# Substitutions in a minibinder against a YgiT-type zinc finger protein

The target was a YgiT-type zinc finger domain-containing protein from Alicyclobacillus.

Target sequence: MRHPNTYDIAFKHRLGKEVWNVLELKARLWTHGNTEELLRRAIASYQEPIELEHSACCSRCGQPATERLDTFETNNGVTIDGVPTLVCKHCGNRSWDLLLVGKLEEMVLERPTGTKTTLDEMLTL

Starting binder: SARRFFNRFLAYALSRGVDGREARRIFRRYLRSGDMRRFKREMLDFVERHPALRNIPLFRQQAQEDLDFAERQ

Computed backbone of the complex, before any changes:
């Protein structure tokens, strides 16, 4: 039987008692008490349209810019289609949310040069 | 803004297993001083000291660009 570790305890506290109780009840009802499996199923089923930012500033020139879905290419030659990209029509700069770009790059770090994928495929468990 | 940058930065760093305590101290110093130049320097130094962050080149590049923009504002 596995003892809770520090990470598990912190996660419970961040969710709060009310949310944690519902999580445990749902796990009991649908995943035989396995809260991790419940979360996996919940994440796998979550599908909402990607929200694009329409009122941002270009991080290079400061002019207004808008997000659109565009192709992202990593330094090791992996191509990811459908990535929210802040595009500046004034200076041509393309930039990304910091968490998004870090995760995308990390997730494809070991893929061979020339790999082509989509953000939707990367989000599928 | 510096807060928006820091929130995104910290979220990613924590997901890579980097201890957030030093990064939080850097941000608290910025909140007390308002010294954006120092904040930028300390955050970029933090990236360089942690292989989990510095070895993700586009994240590193974007962080640099975001901090440069914040400093110009």
């Amino acid at each position: 039987m596995r003892h809770p570790n520090t990470y598990d305890i912190a996660f419970k506290h961040r969710l709060g008692k009310e949310v944690w109780n519902v999580l445990e009840l749902k796990a009991r009802l649908w995943t035989h008490g396995n809260t991790e499996e419940l979360l996996r199923r919940a994440i796998a089923s979550y599908q909402e349209p990607i929200e694009l930012e329409h009122s941002a500033c270009c991080s290079r020139c400061g002019q207004p810019a808008t997000e659109r879905l565009d192709t992202f290419e990593t330094n090791n030659g992996v191509t990811i289609d459908g990535v929210p990209t802040l595009v500046c029509k004034h200076c041509g700069n393309r930039s990304w949310d910091l968490l998004l770009v870090g995760k995308l790059e990390e997730m494809v770090l070991e893929r061979p040069t020339g790999t082509k994928t989509t953000l939707d495929e990367m989000l599928t468990l | 803004s510096a807060r928006r940058f820091f929130n995104r930065f910290l979220a990613y760093a924590l997901s890579r297993g980097v201890d957030g305590r030093e990064a939080r101290r850097i941000f608290r110093r910025y909140l007390r001083s308002g010294d954006m130049r120092r904040f930028k320097r300390e955050m970029l130094d933090f990236v360089e000291r942690h292989p989990a962050l510095r070895n993700i080149p586009l994240f590193r590049q974007q962080a640099q660009e975001d901090l440069d923009f914040a400093e110009r504002q």

Each effect came from comparing predicted interfaces, so structures and outcomes alike were computed rather than measured.

1. The first design made A11Y in the binder's first helix, where alanine only grazed the target's L99. Basically, the substitution pushed predicted binding far below that of the starting binder, which remained the parent. The variant could not be placed reliably on the target, perhaps because there was too little room for a tyrosine ring.

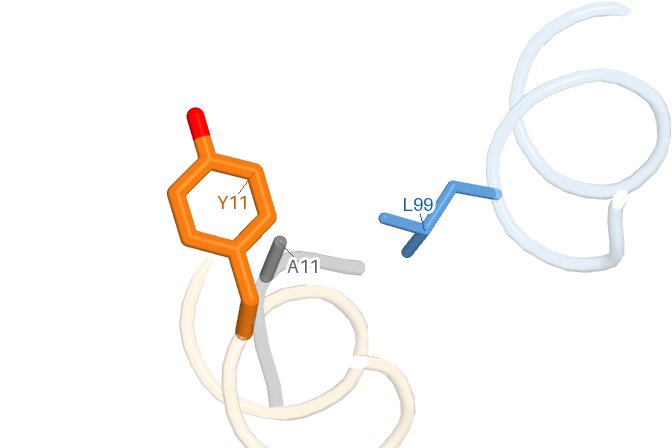
A11Y beside target L99, with the old side chain in gray, the new one in orange and the target in blue. In every panel, a dashed line is a polar contact in that particular model; only those that persist from model to model count as bonds in the text.

2. Q62S shortened a glutamine in the binder's fifth helix that lay against target S95, W96, L98 and V101 and hydrogen-bonded to the W96 backbone. Predicted affinity stood far below the parent's. No dependable complex emerged. Serine is polar too, but probably lacked the reach for those contacts.

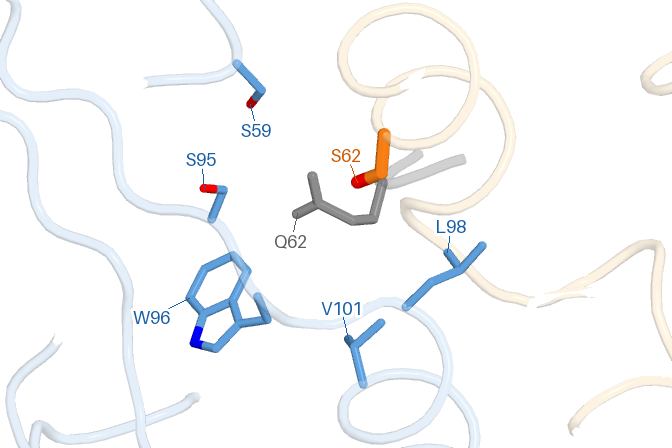
Q62S laid onto the parent's pose, with target S95, W96, L98 and V101.

3. Q62F put an aromatic ring in place of the same glutamine, beside target W96 and L98. This binder was predicted to engage the target far less tightly than the parent. Its placement was uncertain, but phenylalanine is bulkier and has no side-chain group for the hydrogen bond to W96, and either could have mattered.

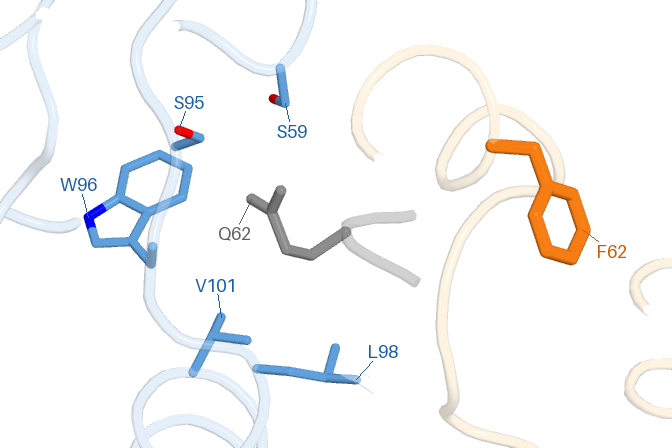
Q62F laid onto the parent's pose, near target W96, L98 and V101.

4. R16M replaced a first-helix arginine that rested against target E106 and formed a salt bridge with it. In the predictions, the variant performed far worse than the parent. It had no clear binding mode. Methionine is long and flexible but neutral, which suggested that the charge pairing was important.

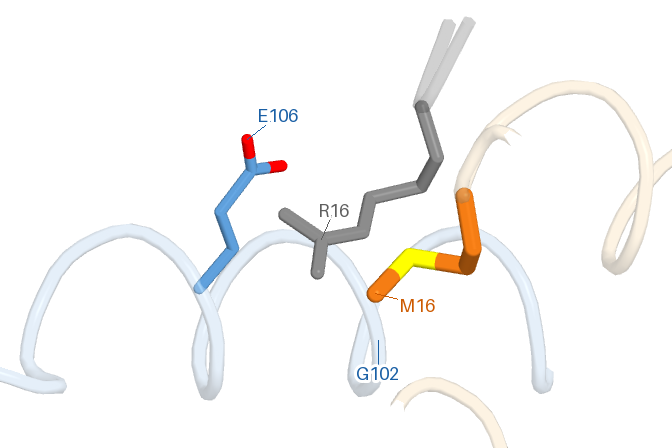
R16M with target G102 and E106.

5. Q62L tried leucine in place of the glutamine that met target S95, W96, L98 and V101. The substitution drove modelled binding sharply downward. No trustworthy complex resulted. Since leucine is close to glutamine in size, the missing polar tip seemed a likelier cause than bulk.

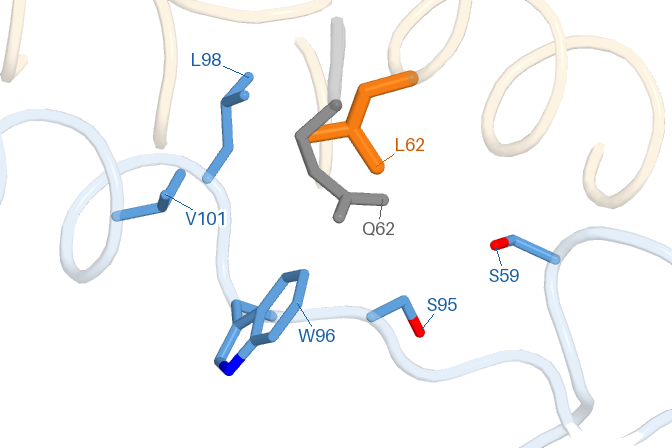
Q62L overlaid on the parent's pose, among target S95, W96, L98 and V101.

6. F69T changed a fifth-helix phenylalanine that touched C57, S59 and G62 in a cysteine-rich stretch of the target. Expected affinity fell far below the parent's. The interface could not be modelled with confidence, but a small, branched threonine presumably could not cover the surface that the ring had.

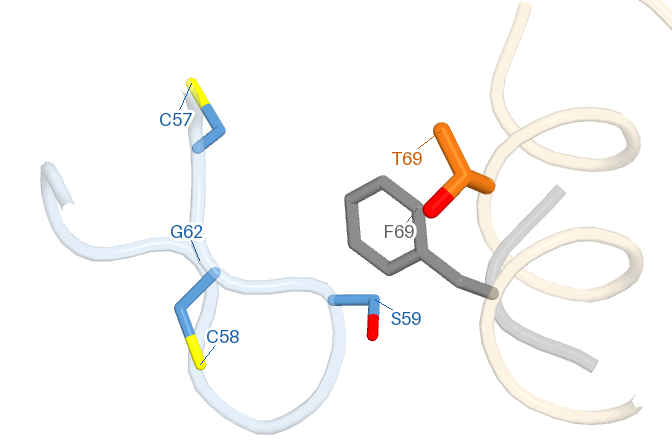
F69T with target C57, C58, S59 and G62.

7. E65F replaced a fifth-helix glutamate that sat against target S59, hydrogen-bonded to S59 and N93, and formed a salt bridge with R60. This binder was computed to hold the target far more loosely than the parent. Its position was left unresolved. Phenylalanine can supply none of those polar bonds, which probably explained the loss.

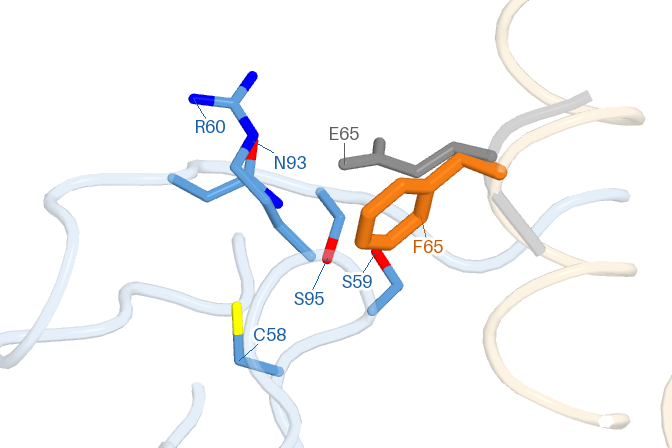
E65F laid onto the parent's pose, with target S59, R60 and N93.

8. Y12I altered a first-helix tyrosine that lay across target L99, G102 and K103, with hydrogen bonds to E106 and the G102 backbone. The variant fared far worse than the parent in the predictions. No reliable arrangement was found. Glycine leaves a shallow patch on a helix, which a branched isoleucine may cover less well than a flat ring.

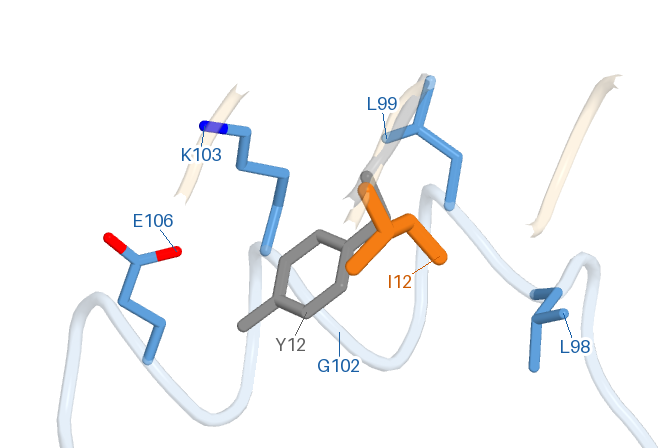
Y12I overlaid on the parent's pose, with target L99, G102, K103 and E106.

9. Y12R put a positive charge in place of that tyrosine, over target G102 and near E106. This pushed predicted binding steeply downward. Again the complex was uncertain. Any attraction to E106 apparently could not make up for the aromatic ring.

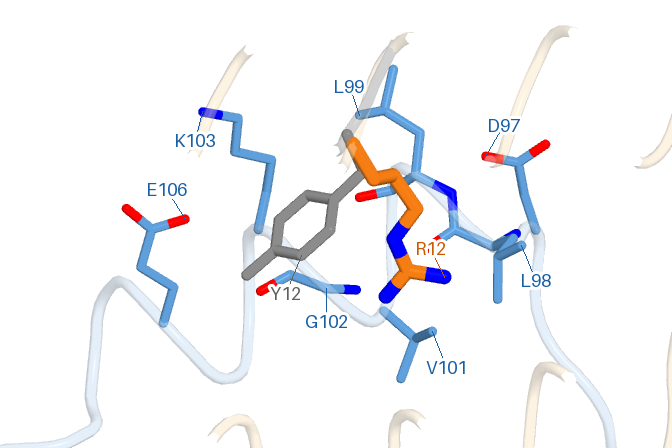
Y12R laid onto the parent's pose, near target L99, G102, K103 and E106.

10. R72E reversed the charge of an arginine near the binder's C-terminus that hydrogen-bonded to the backbone of target S59 and R60. Computed affinity stood below the parent's. The new contacts could not be trusted, but glutamate cannot donate hydrogen bonds to backbone carbonyls as arginine can, a plausible reason for the drop.

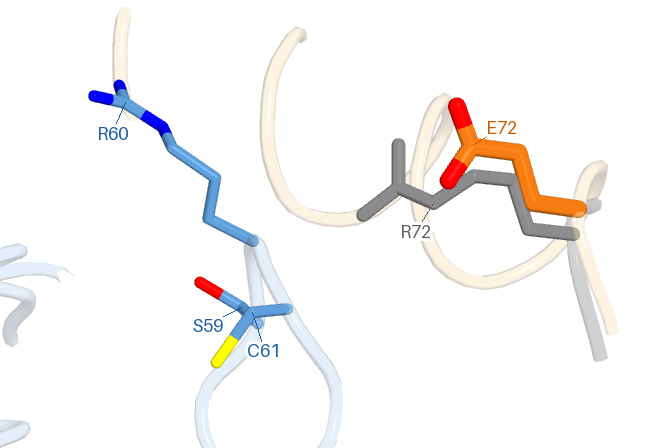
R72E with target S59, R60 and C61.

11. R8K exchanged one positive side chain for another in the first helix, where arginine formed a salt bridge with target D97. The binder bearing R8K was predicted to engage the target more tightly, and it became the parent. Lysine kept the salt bridge and also settled against D97, while binder A63 lost contact with target L98. The slimmer side chain may have fitted beside the aspartate more easily.

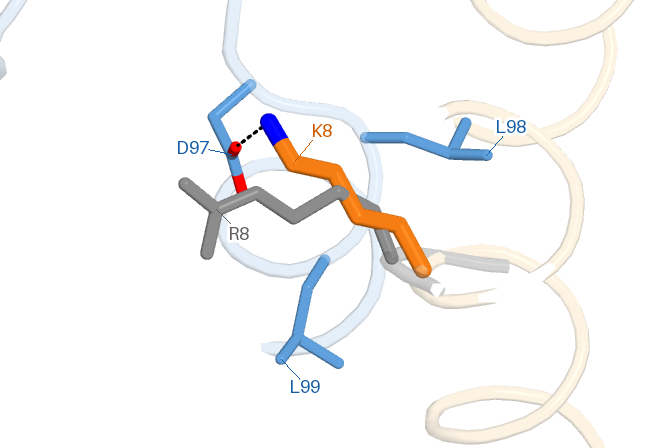
R8K with target D97, L98 and L99.

12. K8S replaced that lysine, the partner of target D97, with a short, neutral residue. In the predictions, the variant performed worse than its parent, so K8 stayed. Serine hydrogen-bonded to target D97 and the L99 backbone, but the salt bridge was gone. Binder F59 also lost contact with target G102, and binder Q62 with target V101. The new hydrogen bonds seemingly did not repay these losses.

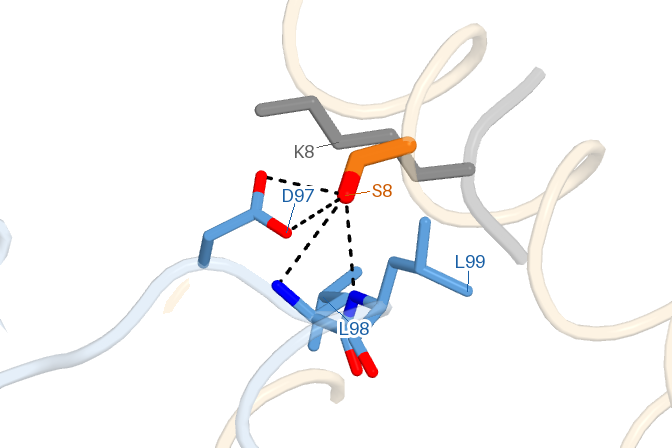
K8S beside target D97, L98 and L99.

13. F59W enlarged a fifth-helix ring that touched target L98 and G102, at a position whose backbone hydrogen-bonded to target E105. Basically, F59W pushed predicted binding upward, and it was carried forward alongside R8K. Tryptophan kept those contacts and reached target V101 as well, although binder F9 no longer touched L98. The larger ring probably covered this nonpolar patch more fully.

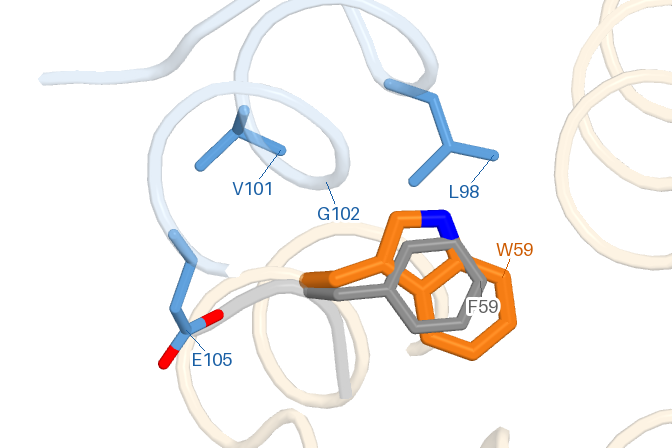
F59W with target L98, V101, G102 and E105.

14. Y12F removed the hydroxyl from the binder's tyrosine, which in this parent touched target L99 and G102 and hydrogen-bonded to the G102 backbone. Predicted affinity stood above the parent's, making this design the new parent. Phenylalanine gave up the hydrogen bond but lay against L99, G102 and K103, and binder A11 now rested on target L99. The ring thus appeared to be the useful part, and may have seated better without its hydroxyl.

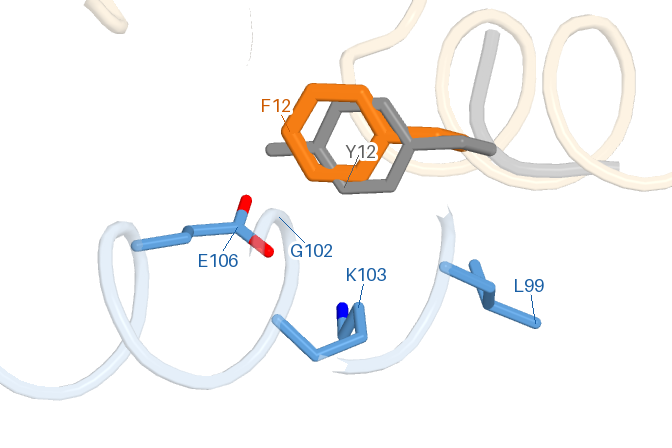
Y12F with target L99, G102, K103 and E106.

15. W59Y put a smaller, more polar ring in place of the tryptophan covering target L98, V101 and G102. This binder was expected to engage the target less tightly than the parent, so W59 was retained. Tyrosine kept L98, G102 and the backbone hydrogen bond to target E105 but, like phenylalanine, missed V101. That supported the idea that tryptophan's advantage lay in its breadth.

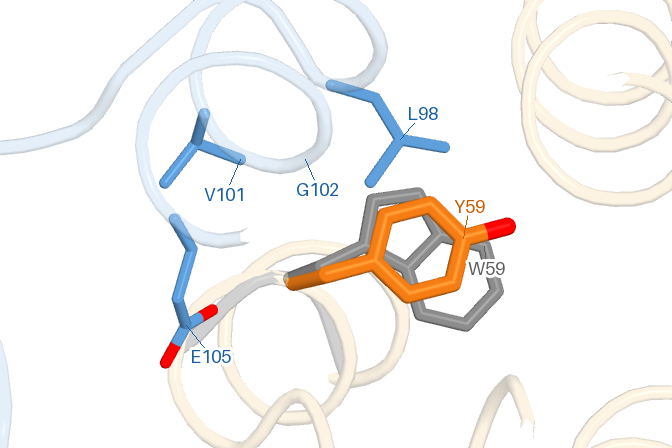
W59Y beside target L98, V101, G102 and E105.

16. P57Y replaced the proline at the start of the binder's fifth helix, which leaned on target E105. The variant performed far worse than the parent in the predictions. No convincing complex emerged, and the old contact alone hardly explained so large a loss. Proline's rigidity may have helped position the binder's neighboring L58 and W59.

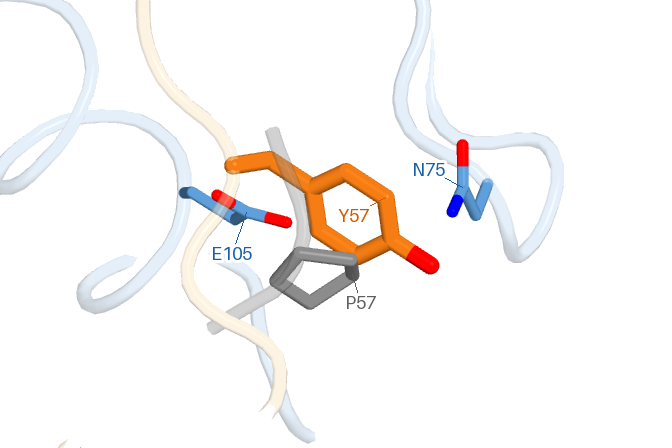
P57Y laid onto the parent's pose, with target N75 and E105.

17. Q62R introduced a longer, charged side chain where glutamine touched target S95, W96, L98 and V101. The substitution moved predicted binding downward and was not kept. Arginine preserved the hydrogen bond to the W96 backbone and the contacts with L98 and V101, perhaps explaining why it cost less than serine, phenylalanine or leucine had in the earlier parent. It also hydrogen-bonded to target S59 and S95, but binder E65 lost its hydrogen bonds to target S59 and N93. Its gains seemed to come at a neighbor's expense.

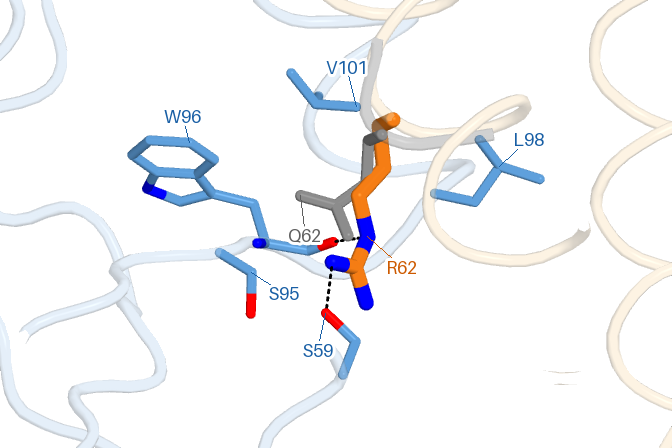
Q62R with target S59, S95, W96, L98 and V101.

18. F12T swapped the binder's ring over target L99, G102 and K103 for a small polar side chain. Modelled affinity stood far below that of the parent, which was kept. The variant could not be positioned with any certainty. As with isoleucine and arginine, the likely problem was the missing aromatic face.

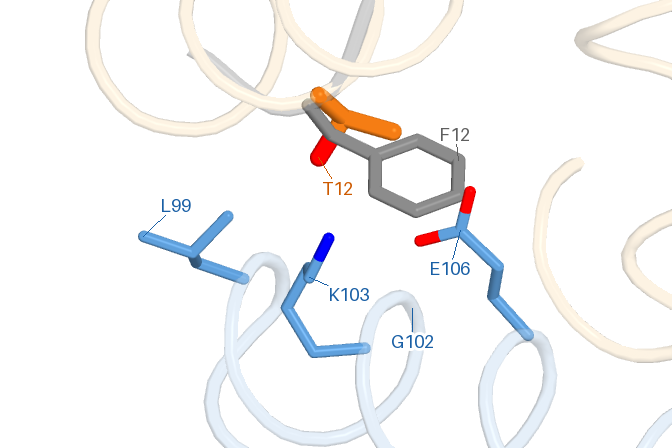
F12T overlaid on the parent's pose, with target L99, G102, K103 and E106.

The best design overall combined R8K, Y12F and F59W. It was predicted to bind far better than the starting binder, with a confidently modelled interface.

Final binder: SARRFFNKFLAFALSRGVDGREARRIFRRYLRSGDMRRFKREMLDFVERHPALRNIPLWRQQAQEDLDFAERQ

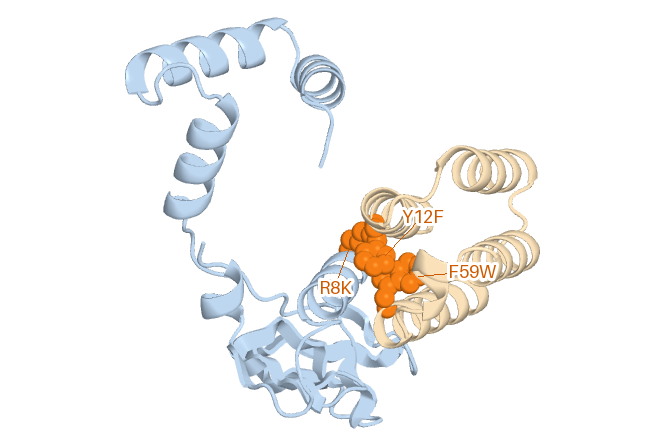
The whole final complex, with the target in pale blue, the binder in pale orange and the side chains that differ from the start as orange spheres.

The predictions favored a binder that covered the target's helix around L98, L99, V101 and G102 with aromatic rings: phenylalanine at binder position 12 and tryptophan at 59. Tyrosine was less suitable at both. On either side, they favored positive charges, with binder K8 pairing with target D97 and binder R16 with target E106.

Along the binder's fifth helix, they favored keeping proline at 57, glutamine at 62 for the target's W96 backbone, and glutamate at 65 for target S59, R60 and N93. Phenylalanine at 69 and arginine at 72 completed the contact with the target's cysteine-rich stretch. The changes to avoid were a bulky ring at 11, a nonaromatic residue at 12, and the removal or reversal of the charges at 8, 16, 65 and 72. Every replacement tried at 62 lowered predicted binding, even one that made new hydrogen bonds.